Shaping an antibody Fv against YafY

The surface this antibody covers is a stretch of beta strands, edged by loops and a little helix, on YafY, a DNA-binding transcriptional regulator from Paenibacillaceae. Nonpolar side chains fill much of it, with polar and charged groups to one side. All structures and binding effects described here come from computation, and only experiments could confirm them.

Target sequence: MFKELKRYAGRQVHIIYWDRKGAMTQRRIRIQTVDDMLLRAYCCERKAPRVFAVNRVLAVFPANEEAVSSRK

Starting Fv: VH: QVQLQQSGAELAKPGASVNLSCKASGYTNTFYLAHWVKQRPGQGLEWIGYIYPDRGLISYNQQFKDKATLTADKSSSTAYMQLSRLTYEDSSVYYCARGEFNPRTGELAMHVWGTGTTVTVSS VL: DVLMTQIPLSLPVSLGDQASISCRSSQNLLASNGNTYLEWYLQKPGQSPKLLIYKVSNRASGVPDRFSGSGSGTDFTLKISRVEAEDLGVYYCFQSSHDQQTFGSGTKLEIK

This is the structural model for those sequences.
Amino acid sequence: MFKELKRYAGRQVHIIYWDRKGAMTQRRIRIQTVDDMLLRAYCCERKAPRVFAVNRVLAVFPANEEAVSSRK
Amino acid sequence: QVQLQQSGAELAKPGASVNLSCKASGYTNTFYLAHWVKQRPGQGLEWIGYIYPDRGLISYNQQFKDKATLTADKSSSTAYMQLSRLTYEDSSVYYCARGEFNPRTGELAMHVWGTGTTVTVSS
Amino acid sequence: DVLMTQIPLSLPVSLGDQASISCRSSQNLLASNGNTYLEWYLQKPGQSPKLLIYKVSNRASGVPDRFSGSGSGTDFTLKISRVEAEDLGVYYCFQSSHDQQTFGSGTKLEIK
């Protein structure tokens, strides 16, 4: 997962994230930096920076860059 | 288009176990969850749980954690559910459903369903 | 557990009527990412359930635009602007915002 996320640095992606409460959520993010443990990203839905645990990212898919008035 | 093929009807005695299968056919190159859903005759839908086959992650409805065991075989695209210690209350139709992620729409919901497997528990 | 209460349990209609079905959850369905994972399914007689609406208000592929979903937090509504014969069956709300995922009790849409 780390290598896959690193390939998308600076780009928008969809991730499937397994949170600590056990819920699986889809998120649209712009990847800022990635190390072995942490994914630092901008969450497009919340319009805020977020930190994700790399080991809780279950899947990553490339996304098109959103225009103004993105999907919610 | 993905299609789900469920195993045939089961007739079992109280106290026995049955194994249900759900085979996906068609091409998929995305994240997916395999869900199981119970429906008693004339009753509503009950969520049993899901399995994420790639990592073997499982979520159970708490009411089913001692009744159902979920497994999957990635190589054959088949999800399995074992029902143990059967009672008359377990007589139902059991659906499998696939929650696939669609990157175009952002959908992650049960949009593909099997036709159900009928389990009848009778002495 | 997150309880999902549907009102009404039975909804008799004439064809062409407007129909409205309510779903109330015992807990807020706003997930940590700001999305609400509230879905609507239709089970026609003798068939498997079909997805109608995901994330409160988004129609699934092939669902006619006479179906609309709305709501937030704990209160959600499915509306049918003009009921057709193919719309008859049992409607279920479903939440996956929590790890314990739950169906509503169902609302049977039937002819008067």

Binder residues are marked HC (heavy chain) or LC (light chain) and numbered sequentially along each chain. At the start, HC Phe31 and HC Phe101 both lie against target Ile16 and Phe61, HC Leu33 and HC Tyr50 meet target Met24, and HC Tyr52, HC Arg55 and HC Leu57 surround target Leu58. The first LC binding loop runs along target Thr25, Gln26 and Arg27. Each candidate is made from the best design so far, the parent, and compared with it.

The first candidate changes LC Asn35 to Phe and LC Asp99 to Ala, and predicted affinity increases. The asparagine only grazes target Gln26 and Glu45, whereas the phenylalanine rests against Glu45. The alanine keeps the contact with target Gly22 while shedding a charge. Either replacement could be responsible, and both are carried forward.

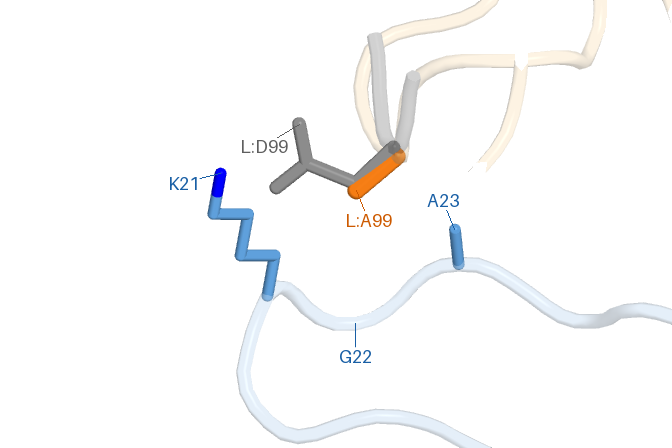
LC Asp99 to Ala, with the old side chain gray, the new one orange, and target Lys21, Gly22 and Ala23 blue. Dashes in these pictures mark polar contacts in a single prediction; the text follows the consensus of the predictions, so the two can differ.

With HC Tyr52 to Ser, LC Asn33 to Ser and LC Tyr37 to His, the modelled interaction gets weaker. HC Ser52 gives up the tyrosine's packing and backbone hydrogen bond at target Leu58. Both LC positions lose their hydrogen bonds to the target Gln26 backbone, and the binder shifts. Backbone bonds probably help hold it in register, but the three effects cannot be separated. The parent stays.

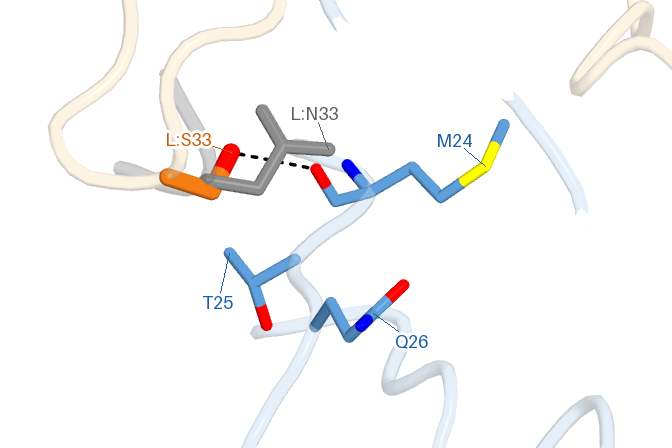
LC Asn33 to Ser near target Met24, Thr25 and Gln26, with the old binder laid onto the new pose.

Changing HC Tyr52 to Gly and HC Pro103 to Asp is predicted to impair binding severely. In the parent, the tyrosine holds target Leu58, while the proline touches target Phe61 and hydrogen bonds through its backbone to target His14. The candidate cannot be placed reliably, so lost packing and looser loops are only a plausible explanation.

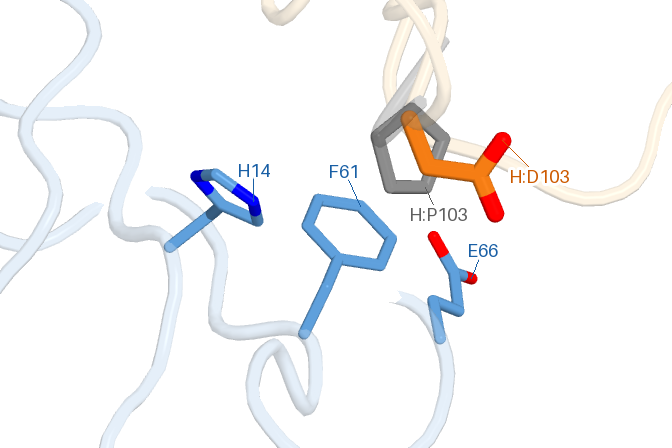
HC Pro103 to Asp beside target His14, Phe61 and Glu66.

HC Leu33 to Ile, HC Phe101 to Tyr and LC Ala99 to Leu are together predicted to be very damaging. The original residues contact target Met24, the patch around target Ile16, and target Gly22, respectively. No dependable complex emerges afterwards. These sites may have little room for a moved branch, an added hydroxyl or extra bulk.

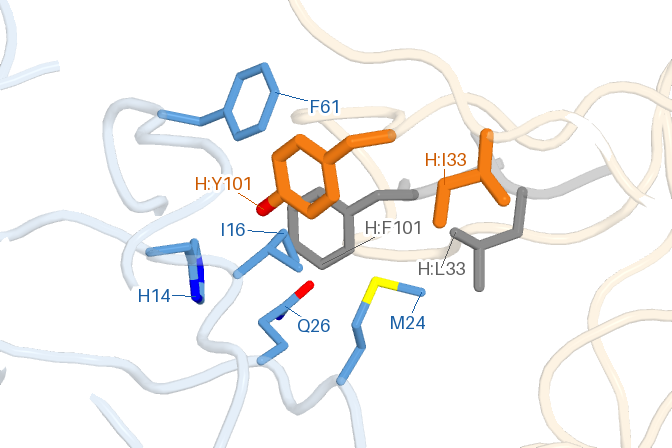
HC Phe101 to Tyr and HC Leu33 to Ile among target His14, Ile16, Met24, Gln26 and Phe61.

After HC Tyr50 to Arg, LC Phe35 to Met and LC Tyr37 to Arg, predicted binding is essentially unchanged. In a shifted complex, HC Arg50 trades target Met24 for target Trp18 and a hydrogen bond to the Gly22 backbone. LC Met35 meets target Gln26 instead of Glu45, while LC Arg37 and HC Tyr52 lack the parent's bonds to the target backbone. Gains and losses appear to cancel, and the parent is retained.

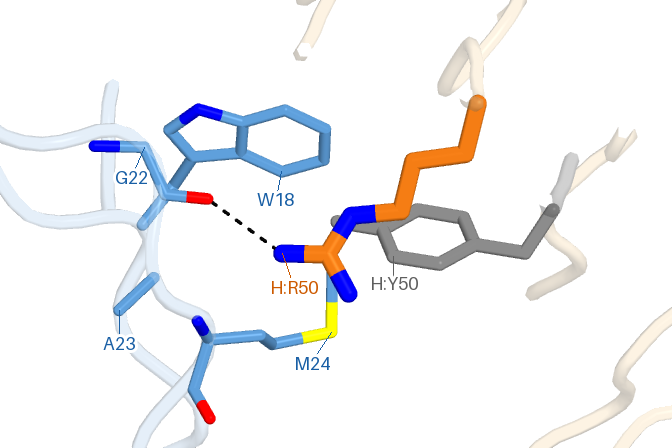
HC Tyr50 to Arg with target Trp18, Gly22, Ala23 and Met24.

The single replacement HC Leu108 to Ile makes predicted affinity decrease sharply. Leucine only brushes target Ile16, and isoleucine gains a contact with target Met24. Elsewhere, however, HC Pro103 loses target His14 and Phe61, and LC Tyr37 loses its bond to the target Gln26 backbone. Branching next to the main chain may distort the loop, so a local gain must be weighed against the whole interface.

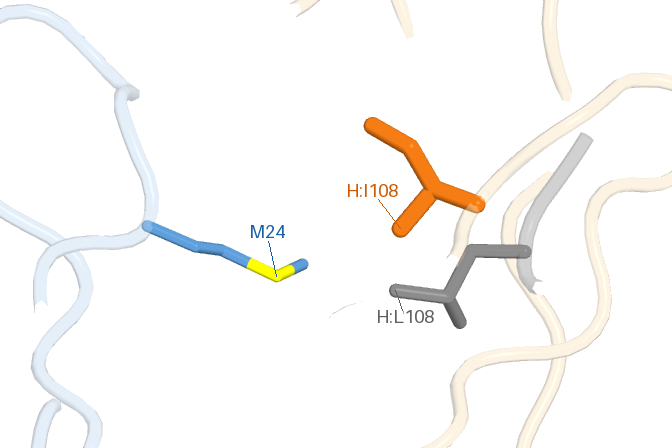
HC Leu108 to Ile at target Met24, with the old binder superimposed on the new pose.

For HC Leu33 to Met, LC Ala31 to Leu and LC Ser97 to Thr, predicted binding is greatly reduced. In the parent, HC Leu33 lies against target Met24, and the two small LC residues skim target Thr25 and Ala23. Longer or bulkier side chains might crowd this strand, but the new complex is too uncertain to show it.

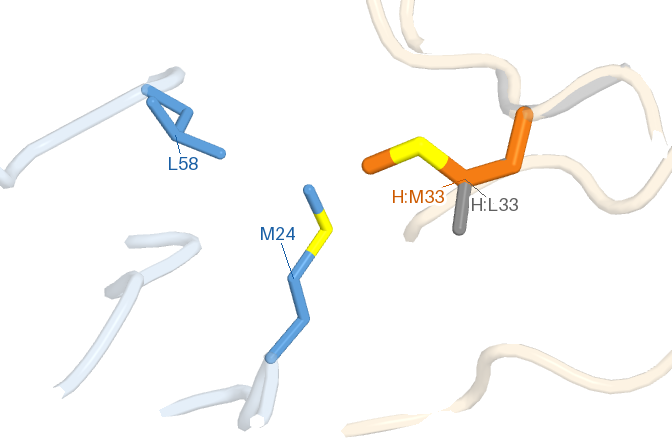
HC Leu33 to Met near target Met24 and Leu58, with the candidate laid onto the parent's pose.

Combining HC Phe101 to Leu, LC Phe35 to Leu and LC Lys55 to Arg makes the modelled interaction much weaker. Beforehand, the HC ring spans target His14, Ile16, Gln26 and Phe61, the LC ring meets target Glu45, and the lysine just reaches target Gln26. Losing broad aromatic surfaces is a possible cause, though there is no trustworthy arrangement to inspect.

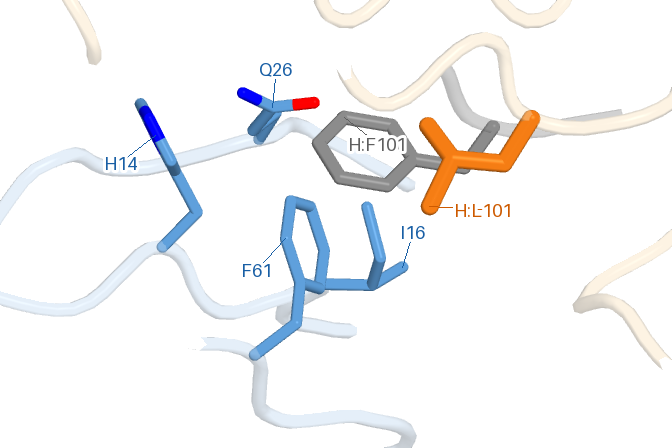
HC Phe101 to Leu amid target His14, Ile16, Gln26 and Phe61.

Next come HC Leu33 to Ala, HC Tyr52 to Asp and HC Pro103 to Ile, and predicted affinity decreases steeply. The parent uses these positions to cover target Met24, Leu58 and Phe61. The candidate's placement is unresolved, but chemically it removes nonpolar surface, brings a charge toward a leucine and gives up proline's rigidity.

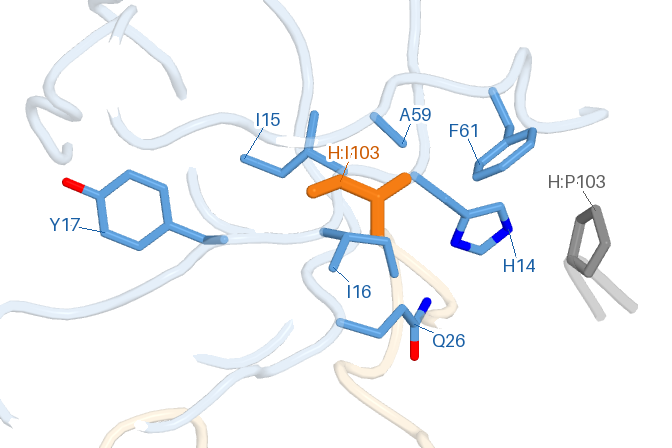
HC Pro103 to Ile, overlaid on the parent's pose, near target residues including His14, Ile16, Gln26 and Phe61.

LC Phe35 to Lys with LC Ala99 to Gly is predicted to be tolerated, with no clear gain or loss. Lysine replaces the ring's packing with a salt bridge to target Glu45 and a hydrogen bond to target Gln26. Glycine makes only glancing contact around target Gly22, and HC Pro103 leaves target Phe61. The polar gains may simply offset the lost packing, and neither replacement is kept.

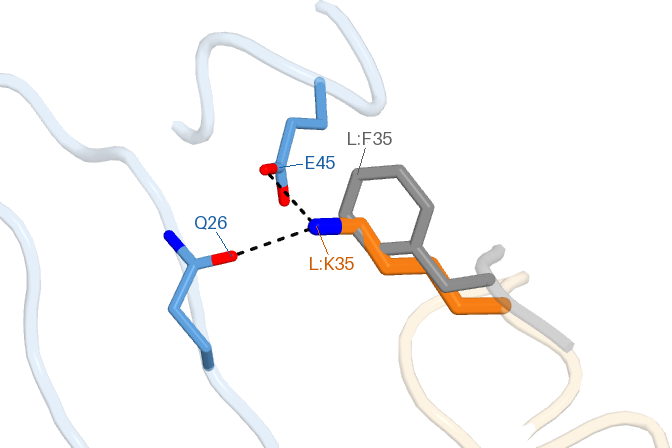
LC Phe35 to Lys beside target Gln26 and Glu45.

A candidate carrying HC Phe101 to Leu, HC Leu108 to Ile and LC Ala31 to Leu is predicted to impair binding greatly. HC Leu101 keeps target Ile16 and reaches Leu58 but abandons His14, Gln26 and Phe61. HC Ile108 again meets target Met24, and LC Leu31 adds little. The binder moves, pulling HC Phe31 off target Ile16, Leu58 and Phe61. Given its earlier result alone, HC Ile108 could account for much of this.

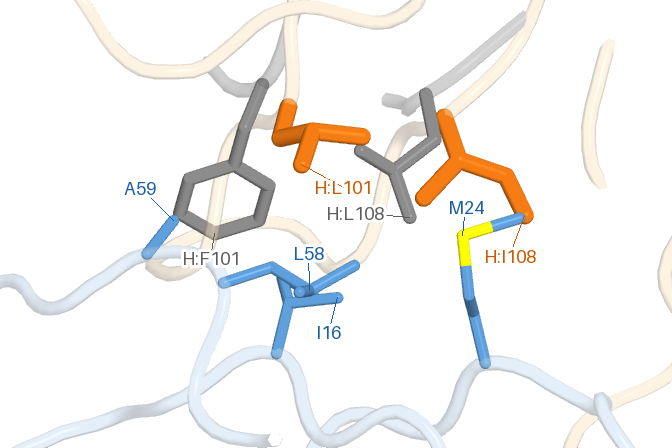
HC Phe101 to Leu and HC Leu108 to Ile near target Ile16, Met24, Leu58 and Ala59, with the old binder laid onto the new pose.

With HC Phe31 to Glu, HC Phe101 to Asp and LC Asn33 to Asp, predicted binding is drastically reduced. The parent's two rings cover the nonpolar patch at target Ile16 and Phe61, and its asparagine bonds to the target Gln26 backbone. No credible bound geometry is found for the candidate. Carboxylates are costly to strip of water, which probably makes them poor partners for that patch.

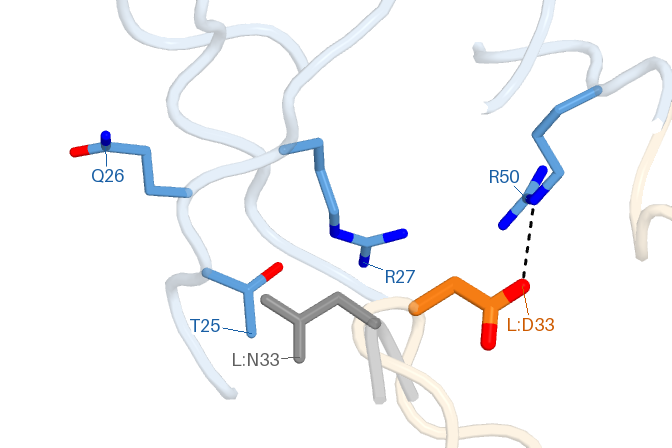
LC Asn33 to Asp with target Thr25, Gln26, Arg27 and Arg50.

Pairing HC Tyr50 to Arg with HC Tyr52 to Asp weakens the modelled interaction. Arginine keeps target Met24 and adds target Trp18 and a bond to the Gly22 backbone. Aspartate touches target Trp18 in place of the tyrosine's hold on Leu58. As the binder shifts, HC Phe31 loses target Phe61 and HC Phe101 loses target His14, losses that seem to outweigh the gains.

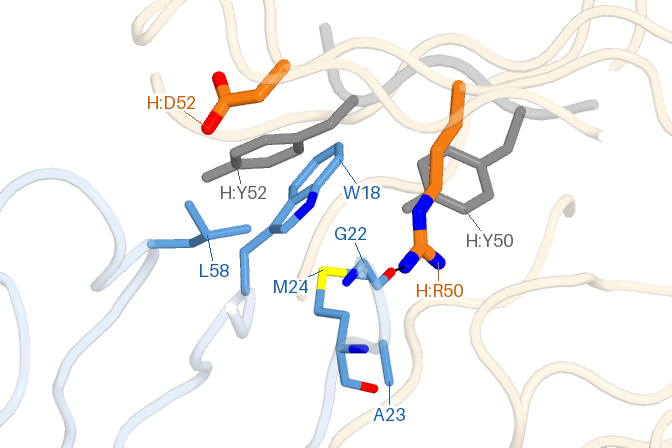
HC Tyr50 to Arg and HC Tyr52 to Asp among target Trp18, Gly22, Ala23, Met24 and Leu58.

When LC Asn33 to Ser is made alone, predicted affinity increases greatly. Serine stays against target Thr25 and Arg27 without the asparagine's bond to the Gln26 backbone, and the backbone of neighbouring LC Ser32 gains a hydrogen bond to target Arg50. A shorter side chain may let the loop settle, although the contacts hardly explain so large a gain. The earlier loss with this serine thus likely reflects its companions or the combination. This candidate becomes the parent.

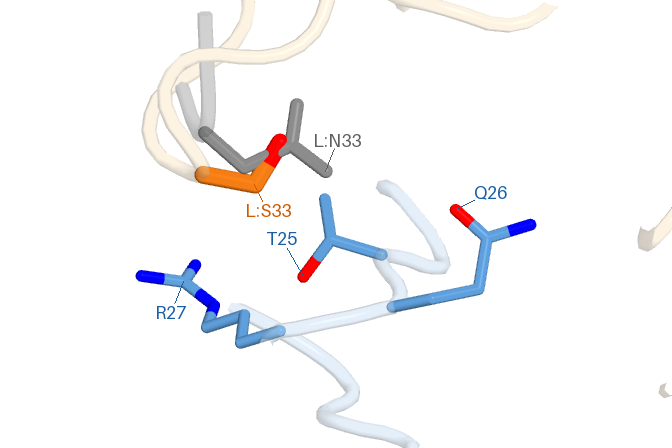
LC Asn33 to Ser alongside target Thr25, Gln26 and Arg27.

HC Thr30 to Ile together with LC Ser33 to Gly is predicted to be damaging. Either residue at HC position 30 only grazes target Phe61. Glycine loses the serine's close fit on target Thr25 and Arg27, LC Ser32 loses its bonds to target Asp19 and Arg50, and HC Phe31 leaves target Met24. This suggests, without isolating it, that LC position 33 still needs a side chain. The parent stands.

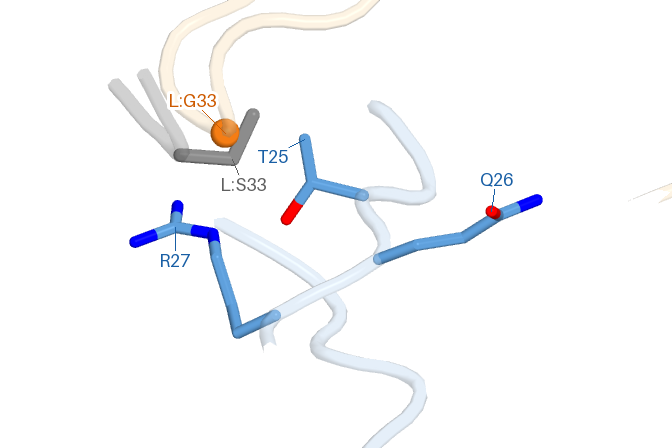
LC Ser33 to Gly alongside target Thr25, Gln26 and Arg27.

Making HC Gly99 to Thr, HC Leu108 to Phe and LC Gln101 to Asn is predicted to improve binding. The parent's leucine rests on target Gln26, while phenylalanine extends across target Ile16, Met24, Thr25 and Gln26. HC Leu57 gains target Met24, though HC Phe31 loses target Met24 and Phe61, and HC Pro103 loses its bond to target His14. The ring offers the most visible explanation, but the other two replacements, which make no lasting target contact, could help shape the loops. All three are kept.

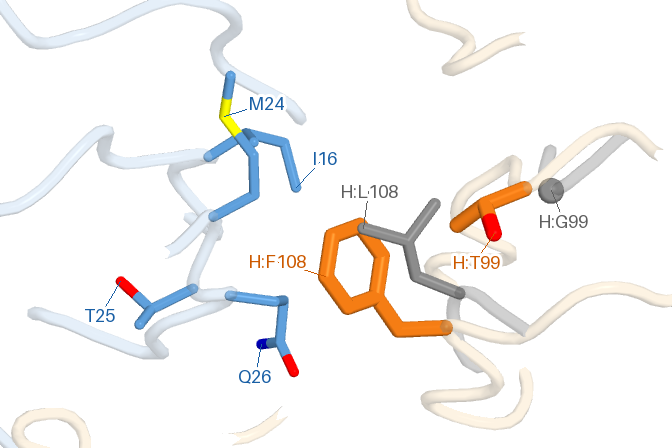
HC Leu108 to Phe and HC Gly99 to Thr with target Ile16, Met24, Thr25 and Gln26.

This last candidate is the best overall, with a confidently modelled interface and predicted binding much improved over the start. It carries HC Gly99 to Thr, HC Leu108 to Phe, LC Asn33 to Ser, LC Asn35 to Phe, LC Asp99 to Ala and LC Gln101 to Asn.

Final Fv: VH: QVQLQQSGAELAKPGASVNLSCKASGYTNTFYLAHWVKQRPGQGLEWIGYIYPDRGLISYNQQFKDKATLTADKSSSTAYMQLSRLTYEDSSVYYCARTEFNPRTGEFAMHVWGTGTTVTVSS VL: DVLMTQIPLSLPVSLGDQASISCRSSQNLLASSGFTYLEWYLQKPGQSPKLLIYKVSNRASGVPDRFSGSGSGTDFTLKISRVEAEDLGVYYCFQSSHAQNTFGSGTKLEIK

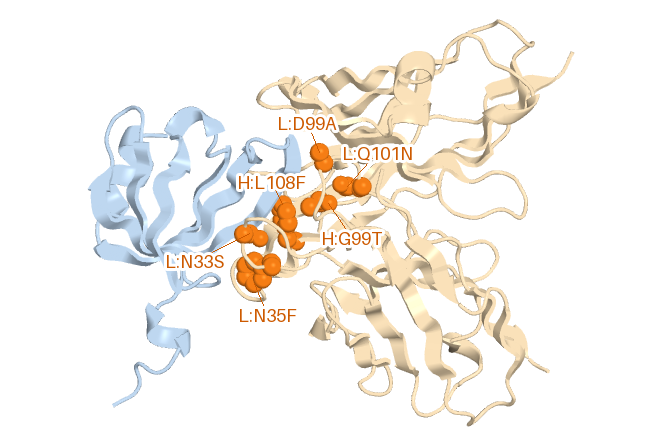
The whole final complex, with the target pale blue, the binder pale orange, and side chains that differ from the start as orange spheres.

The predictions favor broad nonpolar cover over target Ile16, Met24, Leu58 and Phe61: phenylalanine at HC positions 31, 101 and 108, supported by HC Leu33, HC Leu57 and HC Pro103. Around that core, they favor keeping hydrogen bonds to the target backbone, from HC Tyr52 and HC Arg55 near target Leu58 and from LC Tyr37 at target Gln26. At the polar edge they favor a small serine at LC position 33, beside LC Ser32 and its bonds to target Asp19, Arg27 and Arg46. LC position 99 appears suited to a small neutral residue, while LC position 35 seems more permissive, accepting Phe, Met or Lys in the combinations tried.

The predictions disfavor isoleucine at HC position 108. Less certainly, because the evidence comes from grouped replacements, they also disfavor acidic residues over the nonpolar patch, small residues at HC position 52, glycine at LC position 33, and disturbing HC Leu33, HC Phe101 or HC Pro103.